Designing a nanobody against a cupin domain

The site we are considering mixes greasy side chains, exposed backbone and charged groups. A binder has to cover the greasy parts while giving each polar group it buries a substitute for lost water. Our target is a cupin domain-containing protein from a Chloroflexota bacterium, possibly one domain of it, and our binder is a nanobody. All structures and outcomes here are model predictions, untested by experiment.

Target sequence: MTGSNERLETSAWINPRQIAAAANVNGAVWSLTSSDLNMNVVVISADTPIQRHLNREVDVVVIAVAGEGIVLVDEDEYRLNPQEVLVIPVGAWRSVRPAGTSFSYMTIHRRRAGLWPTRKQ

Starting nanobody: QVQLQESGGGLVQPGGSLRLSCAASGSTFRYSIVGWYRQVPGKERELVATINAGGITNFADSARGRFTISRGNAKNTVYLQMNNLKPEDTAVYYCWSVLVPDSDDGTWGQGTQVTVSS

In silico complex, binder last:
């Protein structure tokens, strides 16, 4: 499978739970990159948490897919069960860890200029 | 902390090939997004290619069809195979890694020079 940084020409149709369940590695296991969007399915385990970090470009939609996750946003703690959504504002510190053994989630945000160059007009 | 070391750069004629390697230290490399950027002096770094933990790749338009990217699972290494090289491919190539794409905390290697002389 390959990603793209161009405008989408066809619909993308996925089941994030099936993608996460089929993964045999941790990390970002599925991605879509277009001129408008970055989307990822991420799988983590208790020994591979997402350490505290910033995003100074975009708000991030987090959708819990499988398992229960604990997301810290600055000083606030959110427990996410599947189908729950958390929107993390730009500039907030965030971290993600499973409440149990594993947690899978999807991130969606507009195209980042920093790490993912946008196709010029 | 992850440390990244590139190798495989050099001087090559137009139409030639090079294979860049990026070896990583640290336990998080295997589940990180890893890839290559390049930079011509005086310009911003630009994406060349990435590969995520699931093996999904992304390429800049200038690289698509000529370059391939892969991971060596046992060696904590990512490779960039560059074919049909052109003078416009001349740059310093940087290995890069980030745990998740929505993080600002990516790590860069030191860079390796690729020169395509005509």
């Amino acid at each position: 499978m390959t990603g793209s940084n161009e405008r989408l020409e066809t619909s993308a149709w996925i089941n994030p739970r099936q993608i996460a369940a089929a993964a045999n590695v941790n990390g970002a296991v599925w991605s879509l990159t277009s001129s408008d969007l970055n989307m990822n399915v991420v799988v983590i385990s208790a020994d591979t948490p997402i350490q505290r970090h910033l995003n100074r470009e975009v708000d991030v939609v987090v959708i819990a897919v499988a398992g229960e996750g604990i997301v810290l946003v600055d000083e606030d703690e959110y427990r996410l069960n599947p189908q729950e959504v958390l929107v993390i504002p730009v500039g907030a510190w965030r971290s993600v860890r499973p409440a149990g053994t594993s947690f899978s989630y999807m991130t969606i945000h507009r195209r980042r200029a920093g790490l993912w160059p946008t196709r010029k007009q | 902390q992850v440390q990244l070391q590139e190798s495989g750069g050099g001087l090559v004629q137009p139409g030639g090939s090079l294979r860049l390697s990026c070896a990583a230290s640290g336990s998080t490399f295997r589940y990180s997004i890893v890839g290559w950027y390049r930079q011509v002096p005086g310009k911003e770094r630009e994406l060349v290619a990435t590969i995520n933990a699931g093996g999904i790749t992304n390429f800049a338009d200038s690289a698509r069809g000529r370059f391939t990217i892969s991971r060596g699972n046992a060696k904590n290494t990512v490779y960039l195979q560059m074919n049909n090289l052109k003078p416009e491919d001349t740059a310093v190539y940087y290995c890069w890694s980030v745990l998740v794409p929505d993080s600002d905390d990516g790590t860069w290697g030191q860079g390796t020079q690729v020169t395509v002389s005509s």

Numbering runs sequentially along each chain and follows no antibody scheme. Replacements are always in the binder, and each candidate is compared with the baseline, the best design so far.

At the outset, the nanobody's CDR1 loop lies against target Asn26, Ala28 and Thr48. CDR2 hydrogen-bonds to target Ala28 and Ser31, while CDR3 runs along target Ile50 to Arg56 and reaches Arg112. The framework meets the target's tail at Leu115 and Pro117.

What happens to binding if we go with Asn58Gly/Pro101Tyr?

Result: It is predicted to weaken. In CDR2, Asn58 only grazes the target, and glycine makes no lasting contact. In CDR3, Tyr101 keeps the backbone hydrogen bond to target Arg112 but rests on target Trp116 instead of Asn40. Both replacements loosen the backbone, which may be costly.

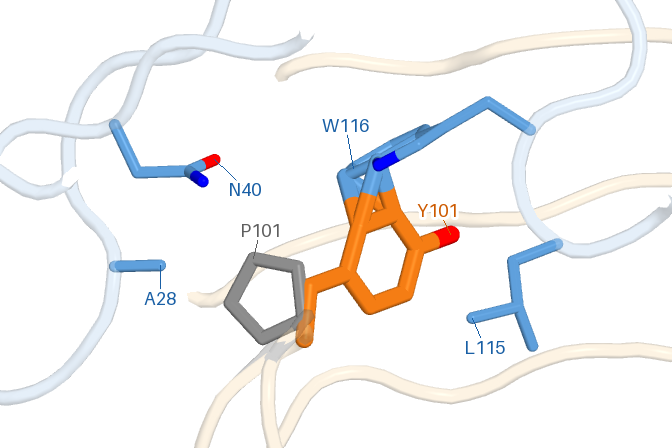
Pro101Tyr near target Asn40 and Trp116, with the old side chain gray, the new one orange and target residues blue. Only one of the repeated predictions is pictured each time, with dashes for its possible hydrogen bonds; the text goes by what most predictions agree on, which may be fewer bonds.

Would you expect Tyr31Trp/Ile33Arg/Ser103Thr to help the binder engage the target?

Result: No, it should hinder engagement. The modelled pose shifts, and Trp31 in CDR1 trades target Asn26 and Thr48 for Gly27 and Ile50. Arg33 loses isoleucine's packing on target Ala28, while Thr103 moves its backbone hydrogen bond from target Arg112 to His109. Binder Tyr37 also loses its bond to target Leu115, so the disturbance reaches the framework.

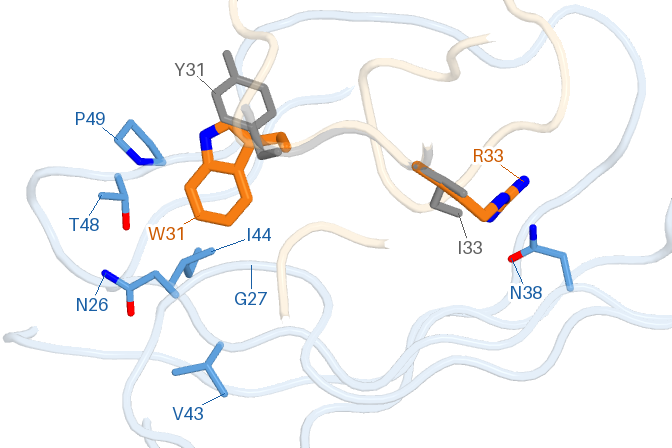
Tyr31Trp and Ile33Arg near target Asn26, Gly27 and Thr48, with the old binder laid onto the new pose.

Does Ile33Met/Asn52Arg make the binder stick better?

Result: No, predicted binding is far worse. No reliable pose emerges, so we can read only the old contacts. Ile33 packs on target Ala28, and Asn52 in CDR2 hydrogen-bonds to that residue's backbone and to target Ser31. Long, charged arginine seems a poor substitute for a short amide there, though methionine may contribute too.

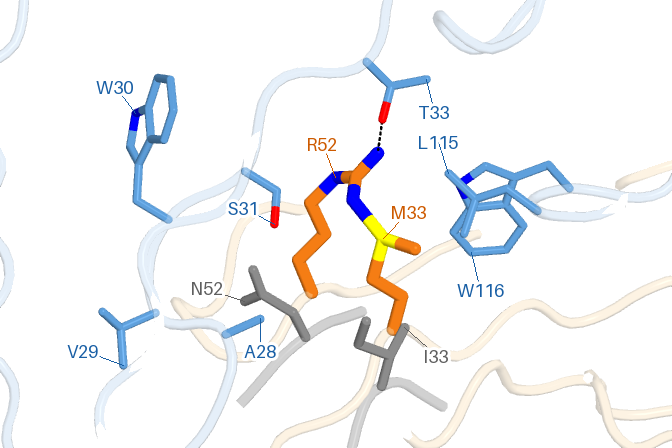
Asn52Arg and Ile33Met near target Ala28, Ser31 and Trp116.

Is Asn58Gln/Val100Pro/Asp102Glu bad news for binding?

Result: Yes, predicted binding suffers. Gln58 remains marginal, and Pro100 adds target His53 to its packing on Ile50. The longer Glu102 keeps its backbone bond to target Asn55 but lies against Thr107 instead of Val60. Binder Asp104 loses its salt bridge to target Arg112. These mixed changes single out no cause.

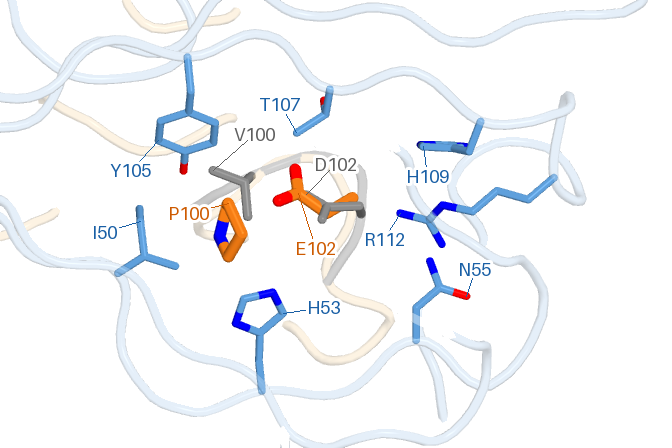
Asp102Glu and Val100Pro near target Ile50, His53, Asn55 and Thr107.

What happens to binding with Ile56Asp/Asn58Phe/Val100Thr?

Result: It is predicted to improve, and this candidate becomes the baseline. Asp56 exchanges packing on target Met1 and Trp30 for a hydrogen bond to the backbone of target Ser31. Phe58 lays its ring against target Glu6 and Thr33, where asparagine hardly reaches. Thr100 touches target His53 as well as Ile50.

Nearby, binder Asp102 gains a hydrogen bond to target His53 and a salt bridge to Arg94. Binder Asp104 loses its salt bridge to target Arg112, so that loss is compatible with an overall gain. This comparison alone cannot divide the credit.

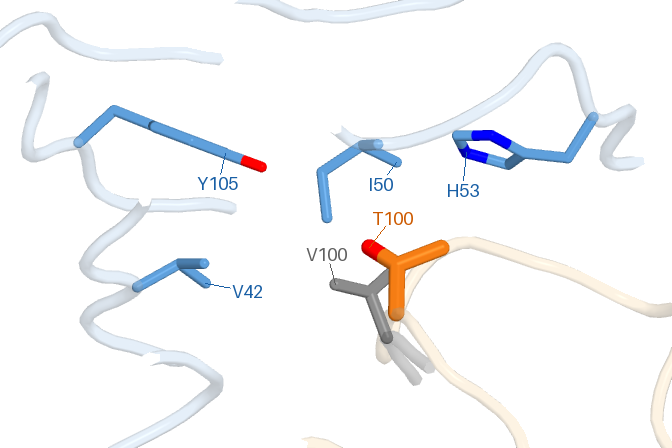
Val100Thr near target Val42, Ile50, His53 and Tyr105.

Would you expect Asn52Phe/Pro101Phe/Asp104Trp to help engagement?

Result: No, it should hinder engagement severely, and the model finds no convincing pose. In the baseline, Asn52 bonds to target Ala28 and Ser31, Pro101 nestles against target Ala28, Asn40 and Val42, and Asp104 pairs with target Arg56. The bulky rings probably crowd these sites while removing polar partners.

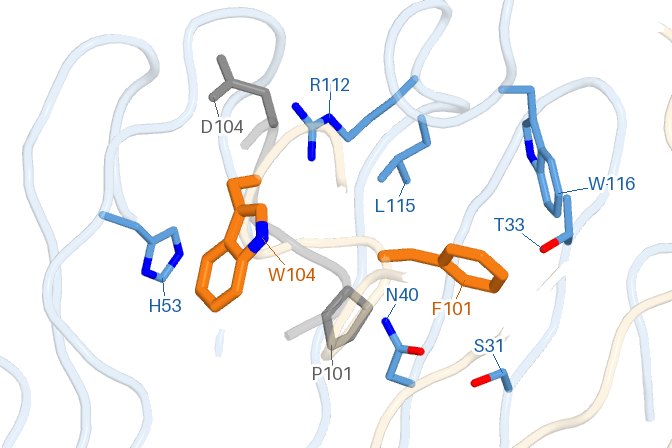
Pro101Phe and Asp104Trp near target Asn40, His53 and Arg112.

Does Trp96Met make the binder hold on better?

Result: Yes, it improves predicted binding and joins the baseline. At the base of CDR3, tryptophan packs on target Leu115 and Pro117, whereas methionine touches only Leu115. The framework takes up the slack: binder Leu47 now meets target Pro117, and binder Trp108 moves from target Pro117 to Leu115. A slimmer, flexible hydrophobic side chain seems to let the target's tail settle more comfortably.

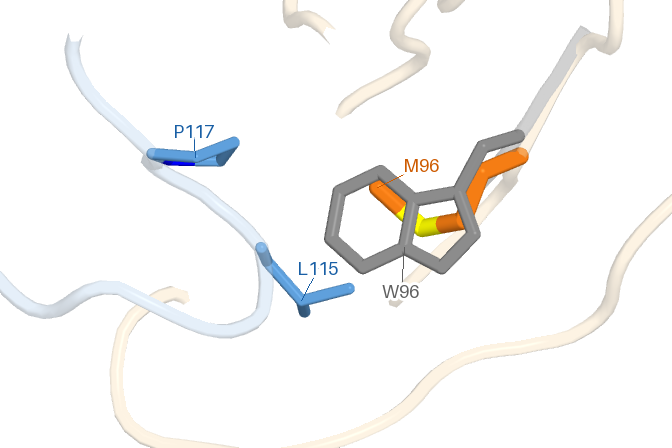
Trp96Met beside target Leu115 and Pro117.

Is Phe58Ser/Pro101Val bad news?

Result: Yes, predicted binding suffers badly. Serine loses the ring's packing on target Glu6 and Thr33. Val101 retains target Asn40 and the bond to Arg112 but loses Val42. Binder Leu47 and Trp108 also give up their contacts with target Pro117 and Leu115, respectively.

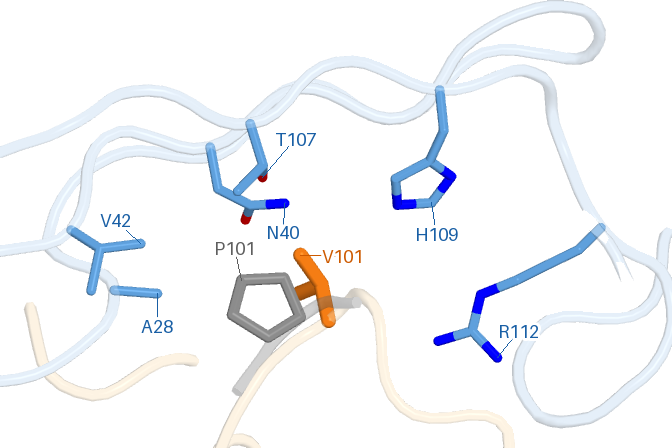
Pro101Val near target Asn40, Val42 and Arg112.

What happens if we go with Ile33Val/Asp104Ser?

Result: Binding is expected to weaken. The shorter Val33 no longer packs on target Ala28 and Trp116. Ser104 still hydrogen-bonds to the target backbone at Leu54 and Arg56, but a neutral hydroxyl cannot make the salt bridge to Arg56. Lost packing and lost charge are both plausible causes.

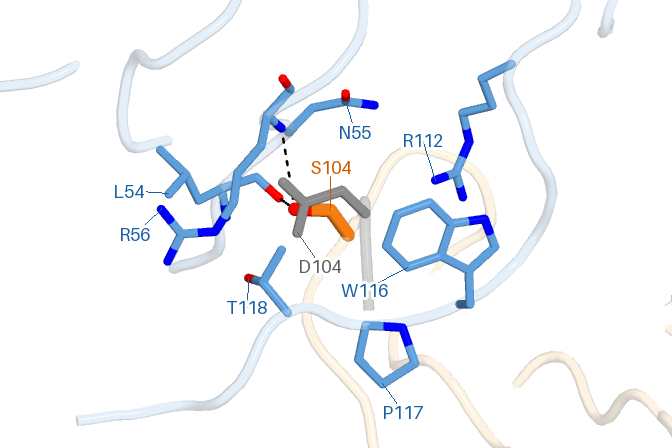
Asp104Ser near target Leu54, Asn55 and Arg56.

Would you expect Leu99Glu to help the binder engage?

Result: No, predicted engagement is about the same, and the baseline stays. Leucine and glutamate alike merely brush target Ile50. In this setting the CDR3 side chain appears too loosely involved for its chemistry to matter much.

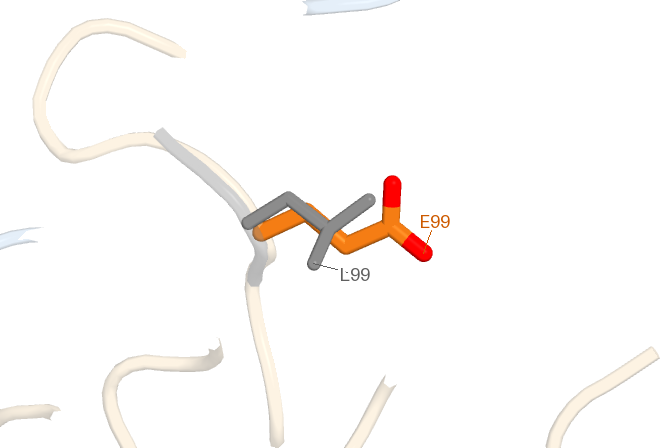
Leu99Glu, with no target residue close enough to be drawn.

Does Asn52Leu/Phe58Leu/Asp102Tyr give a better grip?

Result: No, predicted binding is much worse, with no trustworthy pose. Leucine is about the size of Asn52 but cannot make its side-chain hydrogen bonds. Leu58 removes the ring that lies on target Glu6 and Thr33, and Tyr102 removes the charge that pairs with target Arg94. Any of these could matter.

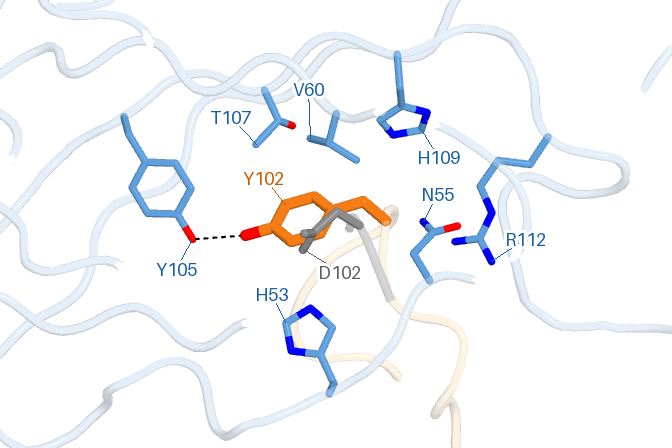
Asp102Tyr near target His53, Asn55 and Val60.

Is Phe58Asn bad news for binding?

Result: Yes, predicted binding falls sharply. Restoring the original asparagine isolates this position, and the amide only skims target Glu6 and Thr33. Binder Leu47 again loses target Pro117, and binder Trp108 loses target Leu115. We can infer that the broad ring supplies its own packing and also helps seat the framework against the tail.

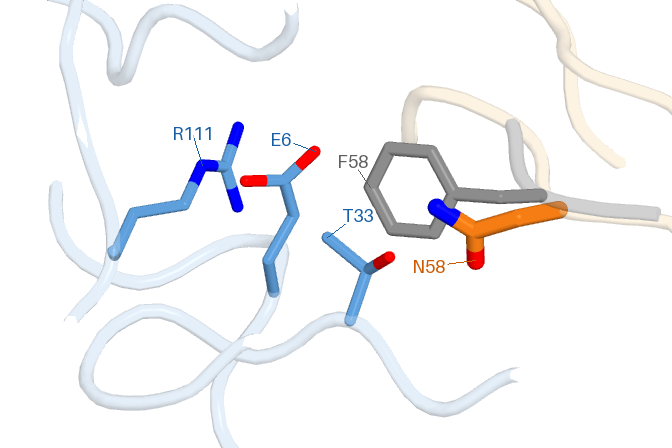
Phe58Asn near target Glu6, Thr33 and Arg111.

What happens to binding with Tyr31Leu/Phe58Ile?

Result: It is predicted to get much weaker. Leu31 preserves tyrosine's contacts with target Asn26 and Thr48. Ile58 scarcely reaches target Thr33, and the same framework contacts with the tail disappear. Position 58 is the likelier cause, suggesting that greasiness without the ring's reach is insufficient.

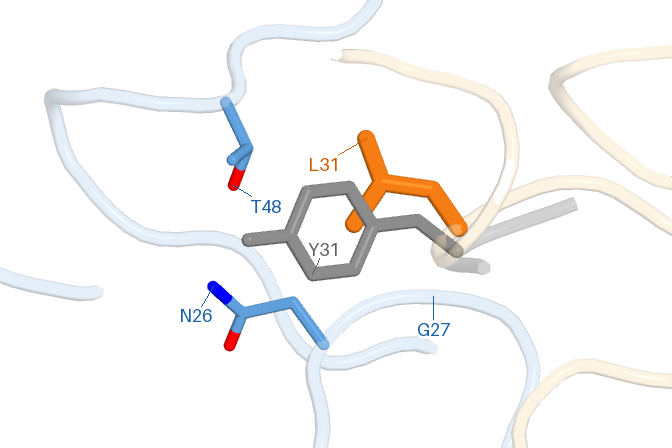
Tyr31Leu beside target Asn26, Gly27 and Thr48.

Would you expect Asp104Tyr to help engagement?

Result: No, it should hinder engagement. Tyrosine keeps the backbone pairing with target Leu54 and adds packing on Glu57, but forfeits both the salt bridge to target Arg56 and the hydrogen bond to its backbone. Binder Trp108 also leaves target Leu115. The extra surface apparently cannot repay the loss of a well-placed carboxylate.

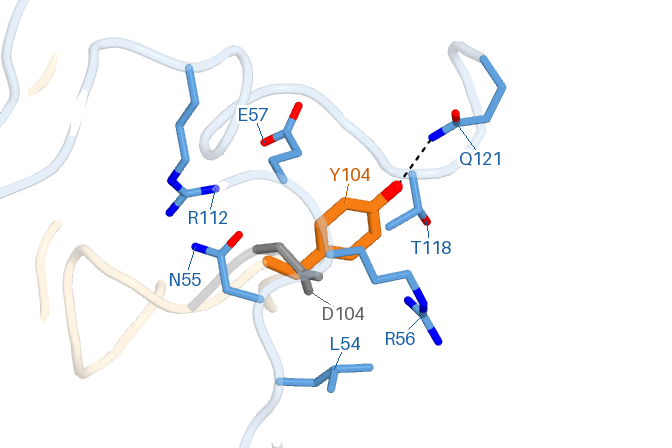
Asp104Tyr near target Leu54, Arg56 and Glu57.

Does Met96Trp/Thr100Asp/Asp104Thr make the binder stick better?

Result: No, it makes predicted binding far worse. The restored Trp96 finds no stable contact, and binder Leu47 and Trp108 lose their packing on the tail. Asp100 gains a hydrogen bond to target His53, while Thr104 keeps bonds to the target backbone but loses the Arg56 salt bridge. The earlier single replacements make positions 96 and 104 the natural suspects.

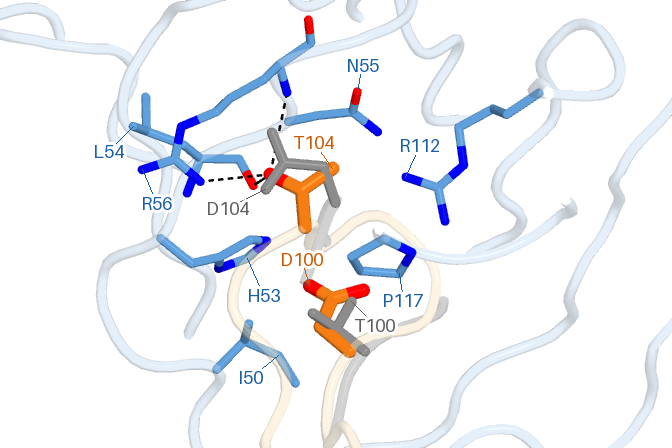
Asp104Thr and Thr100Asp near target Ile50, His53 and Arg56.

Is Asn52Ser/Gly106Asn bad news?

Result: Yes, predicted binding suffers greatly, and the pose moves. Ser52 loses the hydrogen bonds to target Ala28 and Ser31. In CDR3, Asn106 loses glycine's faint contact with target Leu115. Binder Gly54 and Asp56 also lose their bonds to the target backbone. Serine may be too short to hold CDR2 in place, though its effect is not isolated.

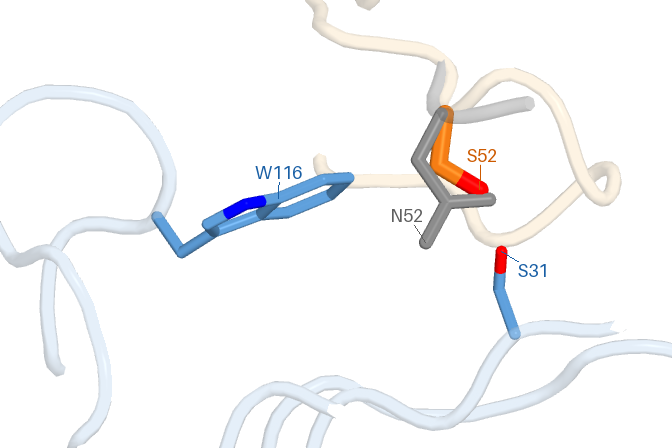
Asn52Ser near target Ser31 and Trp116, with the old binder laid onto the new pose.

What happens if we go with Tyr31Ile/Leu99Glu?

Result: Predicted binding improves, and both replacements enter the baseline. Ile31 gives up tyrosine's packing on target Asn26 and Thr48 and makes no persistent contact itself. Its neighbors step in: binder Phe29 packs on target Thr48, and binder Arg30 bonds to the backbone of target Pro49 and rests on Gln51. Glu99 now packs on target Ile50 and Gln51, hydrogen-bonding to the latter's side chain and backbone.

Remember that Leu99Glu alone changes little. Replacing the tyrosine may let CDR1 resettle and bring the glutamate within reach of a partner, but we have no candidate with Tyr31Ile alone.

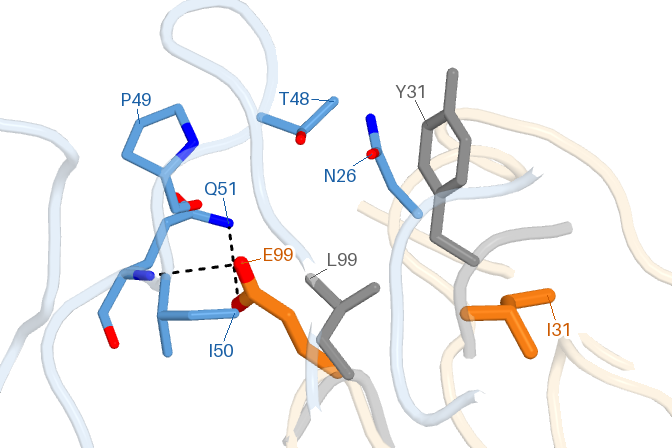
Leu99Glu and Tyr31Ile near target Asn26, Thr48, Ile50 and Gln51.

Would you expect Arg30Lys/Ala53Arg/Asp104Tyr to help the binder engage?

Result: No, it should hinder engagement greatly. Lys30 loses arginine's bond to target Pro49, and binder Glu99 loses its bond to the side chain of target Gln51. Arg53 keeps its backbone pairing with target Ala28 and adds packing on Val25. Tyr104 again sacrifices the salt bridge to target Arg56. The added packing seems a poor exchange for these polar contacts.

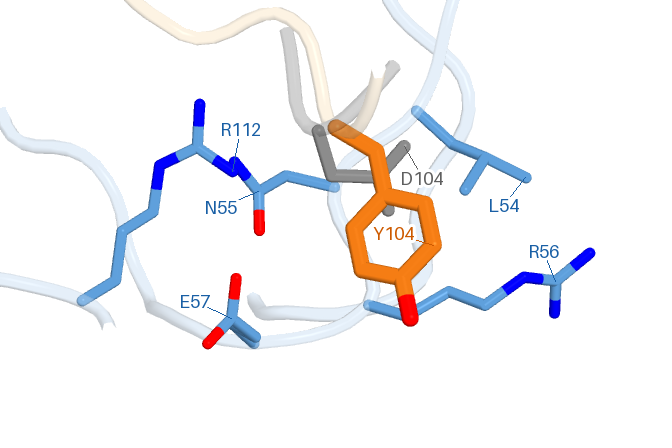
Asp104Tyr near target Leu54, Arg56, Glu57 and Arg112.

The best design overall therefore carries Tyr31Ile/Ile56Asp/Asn58Phe/Trp96Met/Leu99Glu/Val100Thr. Its predicted binding is far better than that of the starting nanobody, and its interface is modelled with confidence.

Final nanobody: QVQLQESGGGLVQPGGSLRLSCAASGSTFRISIVGWYRQVPGKERELVATINAGGDTFFADSARGRFTISRGNAKNTVYLQMNNLKPEDTAVYYCMSVETPDSDDGTWGQGTQVTVSS

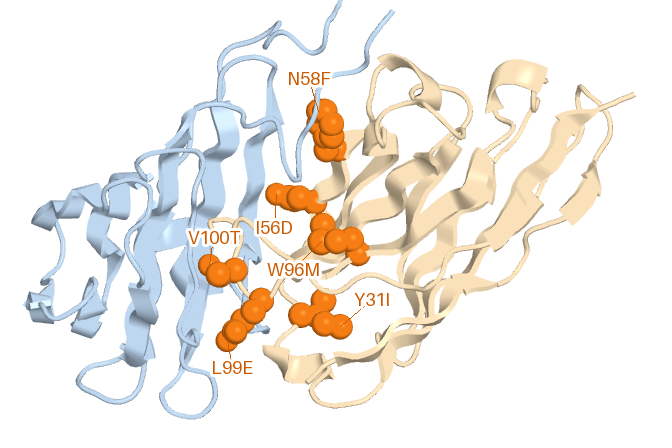
The whole final complex, with the target pale blue, the binder pale orange and side chains that differ from the start as orange spheres.

So what does this target want? The clearest evidence comes from single replacements. The predictions favor phenylalanine at binder position 58 against target Glu6 and Thr33, methionine over tryptophan at 96 beside target Leu115, and aspartate at 104 facing target Arg56.

Evidence from combined replacements favors keeping binder Asn52 bonded to target Ala28 and Ser31, Ile33 against target Trp116, compact Pro101 against target Asn40 and Val42, and Asp102 paired with target His53 and Arg94. Asp56 and Thr100 arrive together with Phe58, so their separate worth is unknown. Binder Ile31 and Glu99 are favored as a pair, with Arg30 alongside to engage target Pro49 and Gln51.

The predictions argue against losing the ring at binder position 58, neutralizing 104, or placing bulky side chains at 52 and 101. They favor short polar groups that meet specific partners, and hydrophobic side chains that leave room for the framework to pack on the target's tail.